Student: The target is an ArnR1-like winged helix-turn-helix domain-containing protein from an unclassified Nostoc.

Target sequence: MDFNQIEKVFDIASKLIQSSEENPKLTVYHLIYDNAGLGHVELEQTLVLLKESDLISFRAKVFNDLDPIYLTHKGLQKYLQLRQARE

Starting nanobody sequence: EVQLVESGGGVVQPGGSLRLSCAASGFTFSSYFMAWYRQAAGIERELIASIGPSGITMYVDSVKGRFTISRDNSENTMYLQMNSLRAEDTGLYYCARTDGFVFPADYWGQGTLVTVSS

Computed backbone of the complex, before any changes:
């Protein structure tokens, strides 16, 4: 697994969560999957790394398409930092 | 006190192999991301591989397929198996602890020197 892939998935997940009308803001597994261009195994491993880094939060041990995924406070701050640096 | 002690560096011919070790103490090793960095002369220290608490591994393109990071949580030790070594792999290799992907290392070892030369 490479570091560029992990950054890509974090950016995709963050954008989806931030565009959500839900409270708290969330996305679901299948939306990330549809946008990531990865197989299920590779995406699941990447999401575990993001959770272990305290950037996203989810409860699933085995993912299904509708499992909710949230940004943590640390994840939101990191996303905003990265977005601002690009702009 | 957090301590990271690298070992296993040496002189090796191109195409050769080395295995680096990093002995960790002073923290709950199994809870942290661990990483290897390398520094060639006149170049900034670069991240080359990382391993998460669950054992999932990450590599930069230049070492993929040649290097393997691993950890033994029962021994508080991280490893880097380096195969098919090239002259450009020469440098000082550092063990590092991180809080996760995209976060800077907060503790470093003193480094172990790897020299790839004929």

Tutor: Every structure and binding effect discussed here is a computed prediction, with no measurement behind it.

Student: Numbering each chain sequentially, the first mutant is Y59D/D99N/F103Q. Binder Y59 makes a backbone-to-backbone hydrogen bond with target M1, D99 grazes target E52, S53 and K74, and F103 rests against target L55 and K74. What happens?

Tutor: Predicted binding is reduced, so the starting design remains the incumbent, the best so far. The mutant has no reliable pose. Losing the aromatic ring at 103 may matter, but the three substitutions cannot be judged separately.

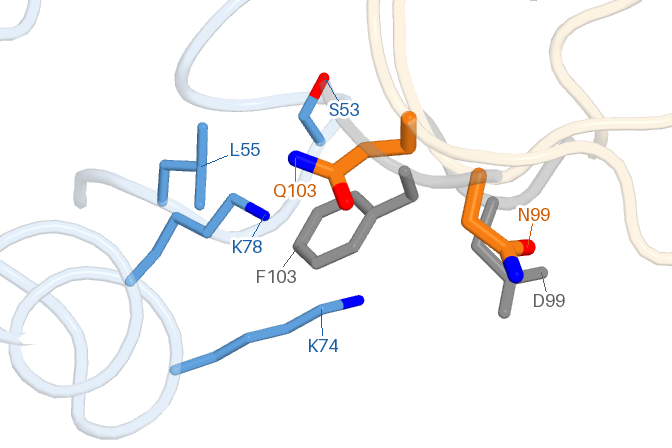
Binder F103Q and D99N, overlaid on the earlier pose, with old side chains gray, new ones orange, and target S53, L55, K74 and K78 blue. Throughout, dashed lines are the polar contacts of just the one model drawn; some don't hold up in repeat predictions, and the text doesn't count them.

Student: Binder P53, in CDR2, lies against target E52. What does P53L do?

Tutor: Predicted binding is greatly improved, and this mutant becomes the incumbent. L53 keeps the contact and adds a backbone hydrogen bond to target E52, although binder K64 loses its salt bridge to target D2. Proline lacks a backbone NH, so the gain plausibly comes from supplying that donor with a side chain that still fits.

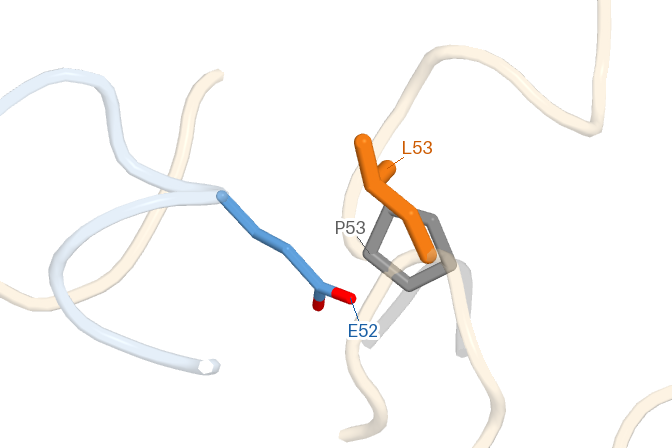
Binder P53L beside target E52.

Student: What about F33A/L53P/V102I? Binder F33 covers target L49, E52 and S53, L53 bonds to target E52, and V102 meets target K78 through packing and a backbone hydrogen bond.

Tutor: The predicted effect is strongly negative, with no dependable placement on the target. Restoring proline presumably forfeits the hydrogen bond just gained, and alanine removes a broad ring, but each substitution's share is unknown.

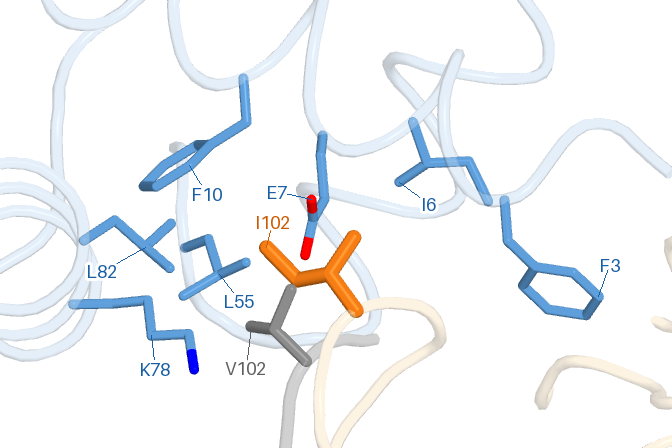
Binder V102I with nearby target residues, including E7, F10, L55 and K78.

Student: In CDR3, binder G100 only brushes target S53. How does G100A fare?

Tutor: It reduces predicted binding. A100 now sits against target S53, but neighbouring binder F101 loses its contact with target E7. The added methyl may nudge the loop, gaining one contact at the expense of another.

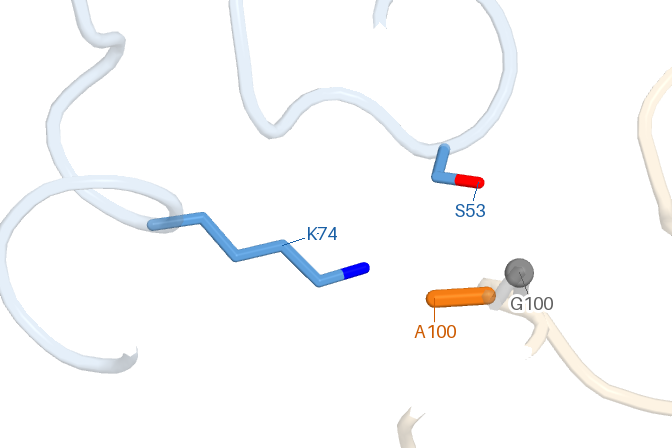
Binder G100A with target S53 and K74.

Student: F33R replaces the binder's CDR1 ring over target L49, E52 and S53. What is the result?

Tutor: Predicted binding is sharply reduced, and no trustworthy pose emerges. Arginine could in principle pair with target E52, but the site seems to depend more on a flat, nonpolar surface against target L49.

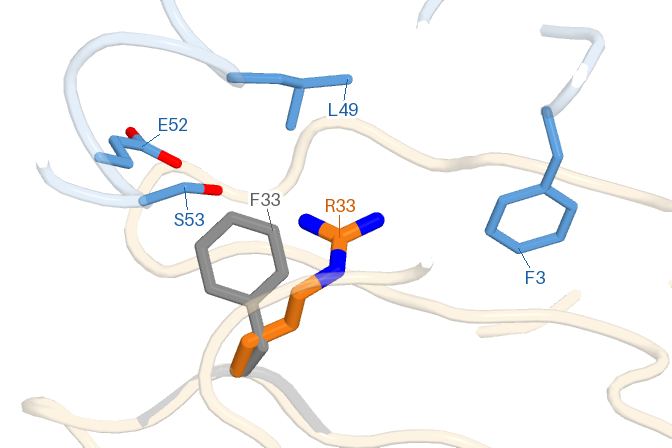
Binder F33R, overlaid on the earlier pose, with target F3, L49, E52 and S53.

Student: And F33N/L53P/V102I? That involves binder F33 on target L49, E52 and S53, L53 on target E52, and V102 on target K78.

Tutor: This has a large negative predicted effect and leaves the binding geometry uncertain. The lost ring and the restored proline are both plausible causes, so it says little about isoleucine at 102.

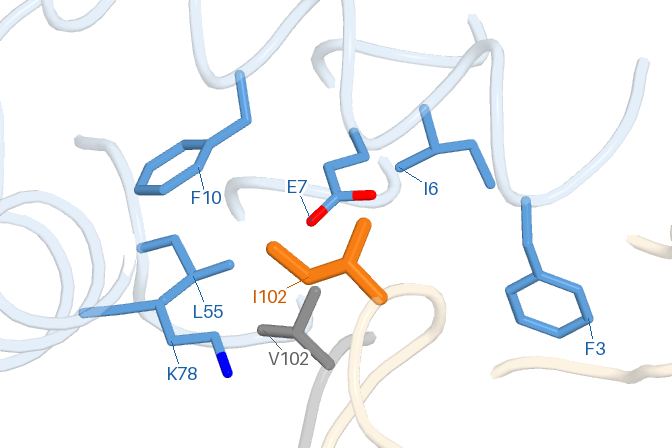
Binder V102I with target F3, I6, E7, F10, L55 and K78.

Student: Binder I56 contacts target Q45, V48 and L49, M58 contacts target M1, F3, I6 and L49, and V102 contacts target K78. What comes of I56L/M58I/V102I?

Tutor: Predicted binding is much reduced, and the mutant cannot be placed with confidence. All three side chains stay hydrophobic, which suggests that shape matters at one or more of these positions.

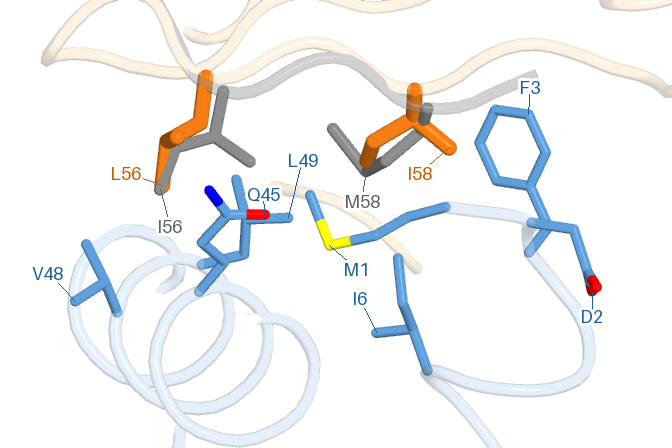
Binder M58I and I56L with target residues including F3, I6, Q45, V48 and L49.

Student: Consider F33K/T57R/Y59V. Binder F33 lies on target L49, E52 and S53, while T57 grazes target M1 and Y59 pairs with that residue's backbone.

Tutor: The predicted effect is heavily negative, with no reliable contacts to inspect. Lysine at 33 resembles the arginine substitution and may fail similarly, though the two CDR2 changes could contribute.

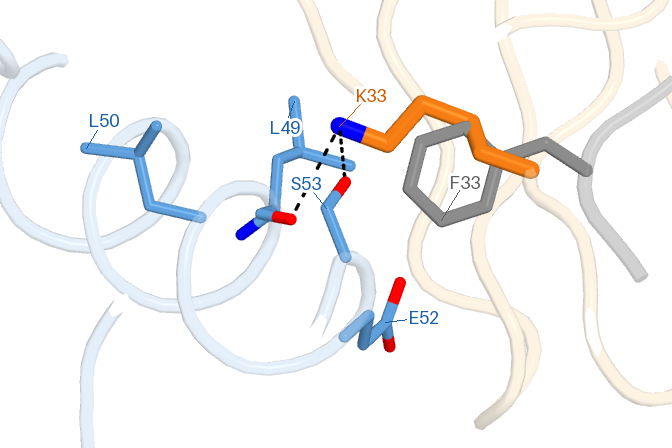
Binder F33K with target L49, L50, E52 and S53.

Student: What does M58F do alone, where the binder's methionine touches target M1, F3, I6 and L49?

Tutor: It greatly reduces predicted binding and yields no convincing pose. Methionine can bend to meet residues from separate stretches of the target, and a rigid ring probably cannot fit the same space.

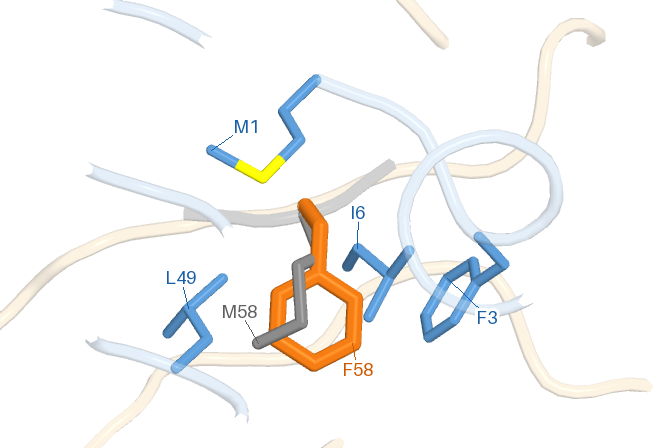
Binder M58F with target M1, F3, I6 and L49.

Student: And I56L by itself, at the binder's contact with target Q45, V48 and L49?

Tutor: Predicted binding is severely reduced, and the pose is unresolved. Leucine has the same atoms as isoleucine but branches farther from the backbone, so this helical surface appears to select for shape. This substitution alone could explain the loss with I56L/M58I/V102I, though that does not clear its partners.

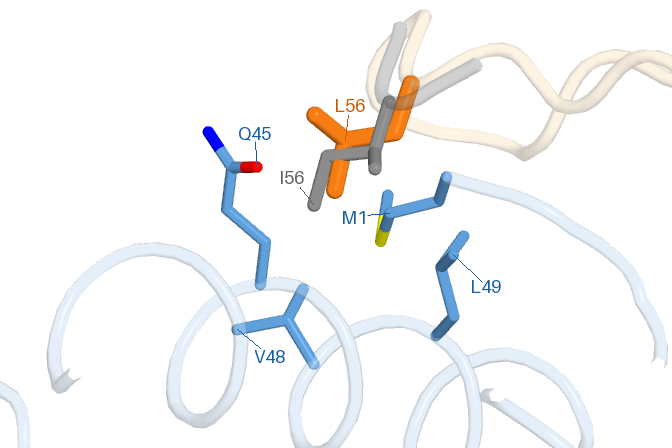
Binder I56L with target M1, Q45, V48 and L49.

Student: How does F33N fare on its own, replacing the binder's ring against target L49, E52 and S53?

Tutor: The predicted effect is strongly negative even with binder L53 retained, and no firm pose is found. Both a neutral polar residue and a charged one now fail singly here, pointing to lost aromatic packing as the common cause.

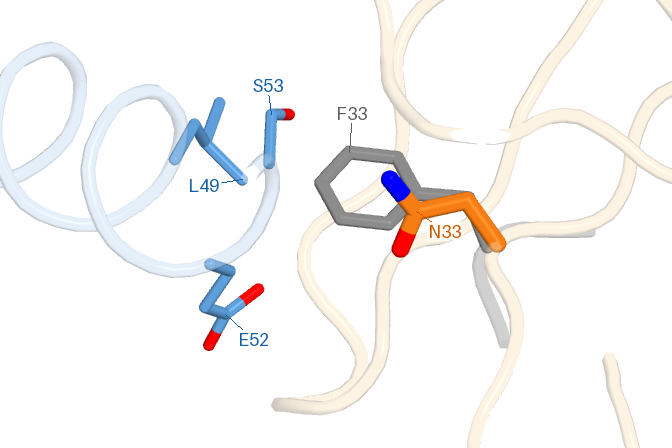
Binder F33N with target L49, E52 and S53.

Student: Binder F101 nestles against target F3, I6 and E7 and has a backbone hydrogen bond to target S53. What about F101H?

Tutor: There is a large reduction in predicted binding, without a credible bound arrangement. Histidine keeps a ring but is smaller and more polar, likely a poor match for target F3 and I6.

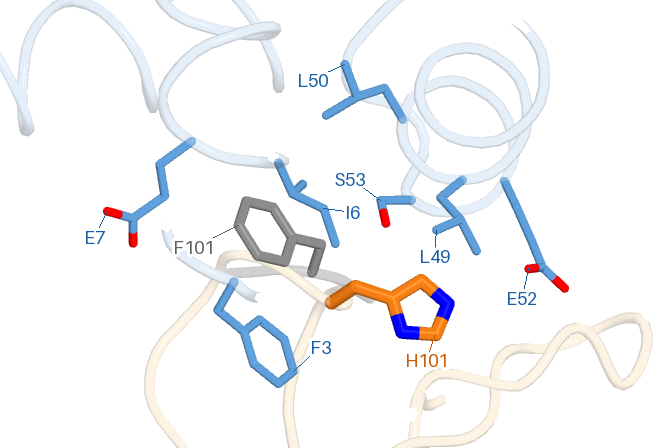
Binder F101H amid target residues including F3, I6, E7 and S53.

Student: Binder G52 makes only glancing contact with target L49 and E52. What follows from G52I?

Tutor: Predicted binding is greatly reduced, and the new contacts cannot be assigned. There may be no room for a side chain, or CDR2 may need glycine's backbone freedom. Sparse contact need not mean empty space.

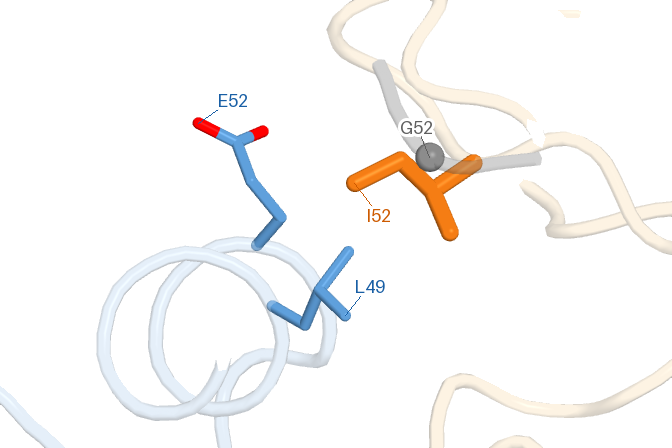
Binder G52I with target L49 and E52.

Student: What if binder I56, on target Q45, V48 and L49, takes the substitution I56M?

Tutor: The predicted effect is very negative, with no settled pose. Flexible methionine fails as leucine does, supporting the inference that isoleucine's branch close to the backbone suits this spot.

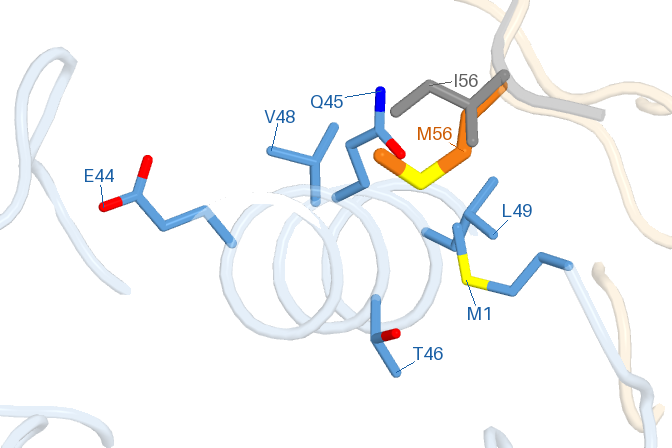
Binder I56M, overlaid on the earlier pose, with target residues including Q45, V48 and L49.

Student: Binder S54 holds target E52 with both backbone and side-chain hydrogen bonds. How does S54G compare?

Tutor: It leaves predicted binding much reduced and the placement uncertain. Glycine removes the hydroxyl and loosens the loop, and either could disrupt the bonding around target E52.

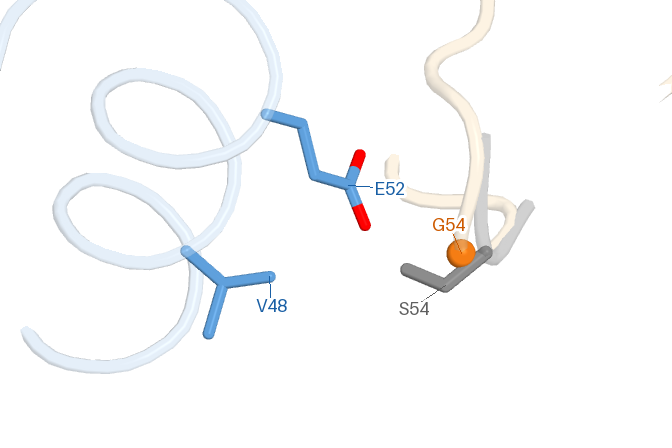
Binder S54G, overlaid on the earlier pose, with target V48 and E52.

Student: Next door, binder L53 has packing and a backbone hydrogen bond with target E52. What does L53Y do?

Tutor: Predicted binding is steeply reduced, and no pose is reliable. Tyrosine also has a backbone NH, so that donor is not enough. Its bulky ring may be hard to accommodate where leucine fits.

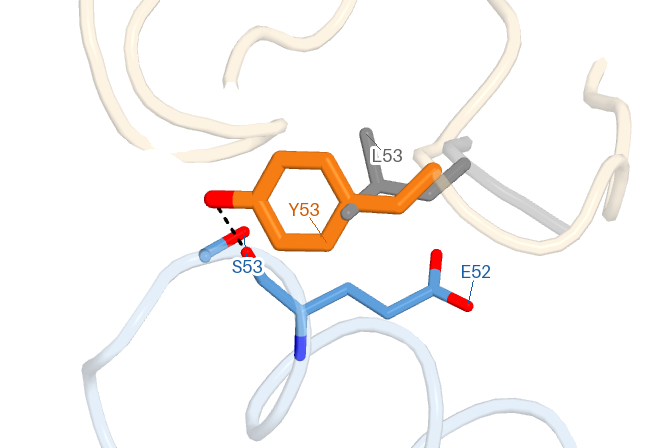
Binder L53Y with target E52 and S53.

Student: Binder V102 leans on target K78 and shares a backbone hydrogen bond with it. What about V102L?

Tutor: Predicted binding is improved, giving a new incumbent with P53L/V102L. L102 keeps both interactions with target K78 and also reaches target E7 and F10. The longer side chain seems to bridge a gap that valine cannot.

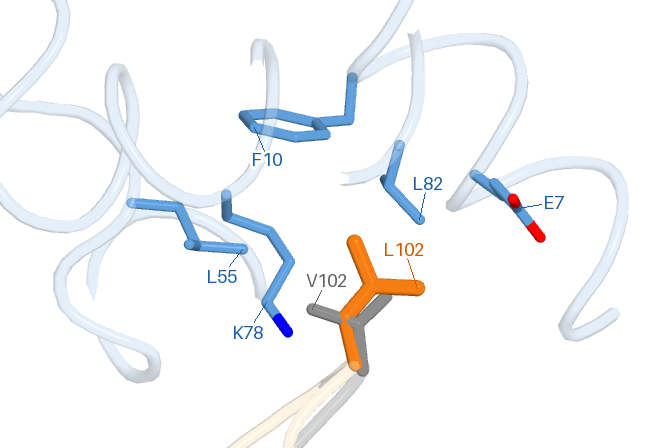
Binder V102L with target E7, F10, L55, K78 and L82.

Student: On that incumbent, how does Y59R/D99E/F103Y fare? Binder Y59 pairs with the backbone of target M1, D99 skims target E52 and S53, and F103 contacts target L55, K74 and K78.

Tutor: The predicted effect is positive, and all three substitutions join the incumbent. R59 keeps the backbone bond and adds packing against target M1, E99 remains peripheral, and Y103 contacts target L55 and K78 but no longer K74. Elsewhere, binder F101 gains target L50, while binder L102 loses target E7. The added packing may explain the improvement, but no single substitution can be credited.

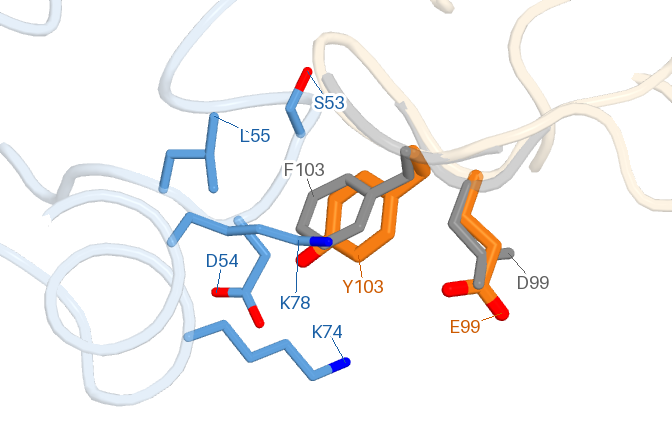
Binder F103Y and D99E with target S53, D54, L55, K74 and K78.

Student: What about L53N/F101I/Y103G? Binder L53 engages target E52, F101 contacts target F3, I6, E7 and L50 and bonds to S53, and Y103 rests on target L55 and K78.

Tutor: Predicted binding is greatly reduced. N53 hardly meets target E52, I101 keeps target F3, I6 and the S53 bond but loses E7 and L50, and G103 has no consistent contact. Binder T57 also loses a backbone hydrogen bond with target M1. The loss probably reflects thinner contact at several sites together.

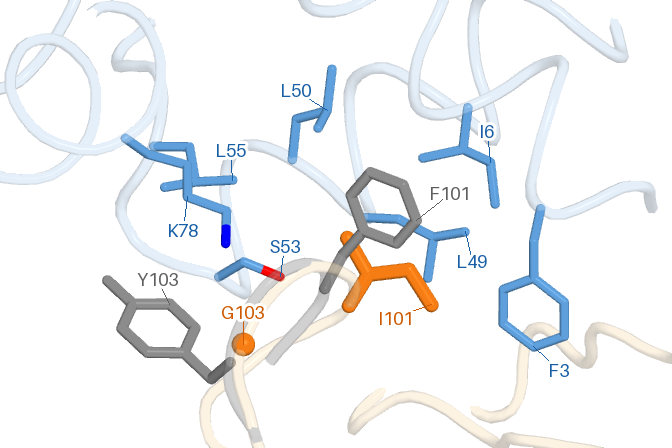
Binder F101I and Y103G with target residues including F3, I6, L50, L55 and K78.

Student: Which design is best overall?

Tutor: The incumbent carrying P53L/Y59R/D99E/V102L/F103Y. Its predicted binding is greatly improved over the start, and its interface is modelled with confidence.

Final sequence: EVQLVESGGGVVQPGGSLRLSCAASGFTFSSYFMAWYRQAAGIERELIASIGLSGITMRVDSVKGRFTISRDNSENTMYLQMNSLRAEDTGLYYCARTEGFLYPADYWGQGTLVTVSS

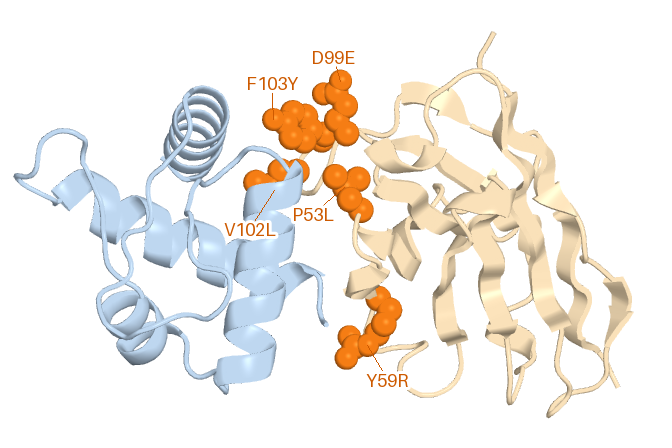
The whole final complex, with the target pale blue, the binder pale orange and side chains that differ from the start as orange spheres.

Student: So what does this target want from a binder?

Tutor: The predictions favor closely fitted nonpolar side chains over target F3, I6, V48 and L49: phenylalanine at binder positions 33 and 101, isoleucine at 56 and methionine at 58. Around target E52, they favor binder G52, L53 and S54, with the latter two supplying hydrogen bonds.

In CDR3, they favor glycine at 100, leucine at 102 to reach target F10, and probably an aromatic residue at 103 against target L55 and K78. Binder T57 and R59 pair with the backbone of target M1, though R59, E99 and Y103 are supported only as a set.

The changes to avoid in the binder are polar replacements at 33 or 101, proline or tyrosine at 53, loss of the hydroxyl at 54, and added bulk at 52 or 100. Even the hydrophobic swaps tried at 56 and 58 sharply reduce predicted binding, so this target appears to need the right shape as well as the right chemistry.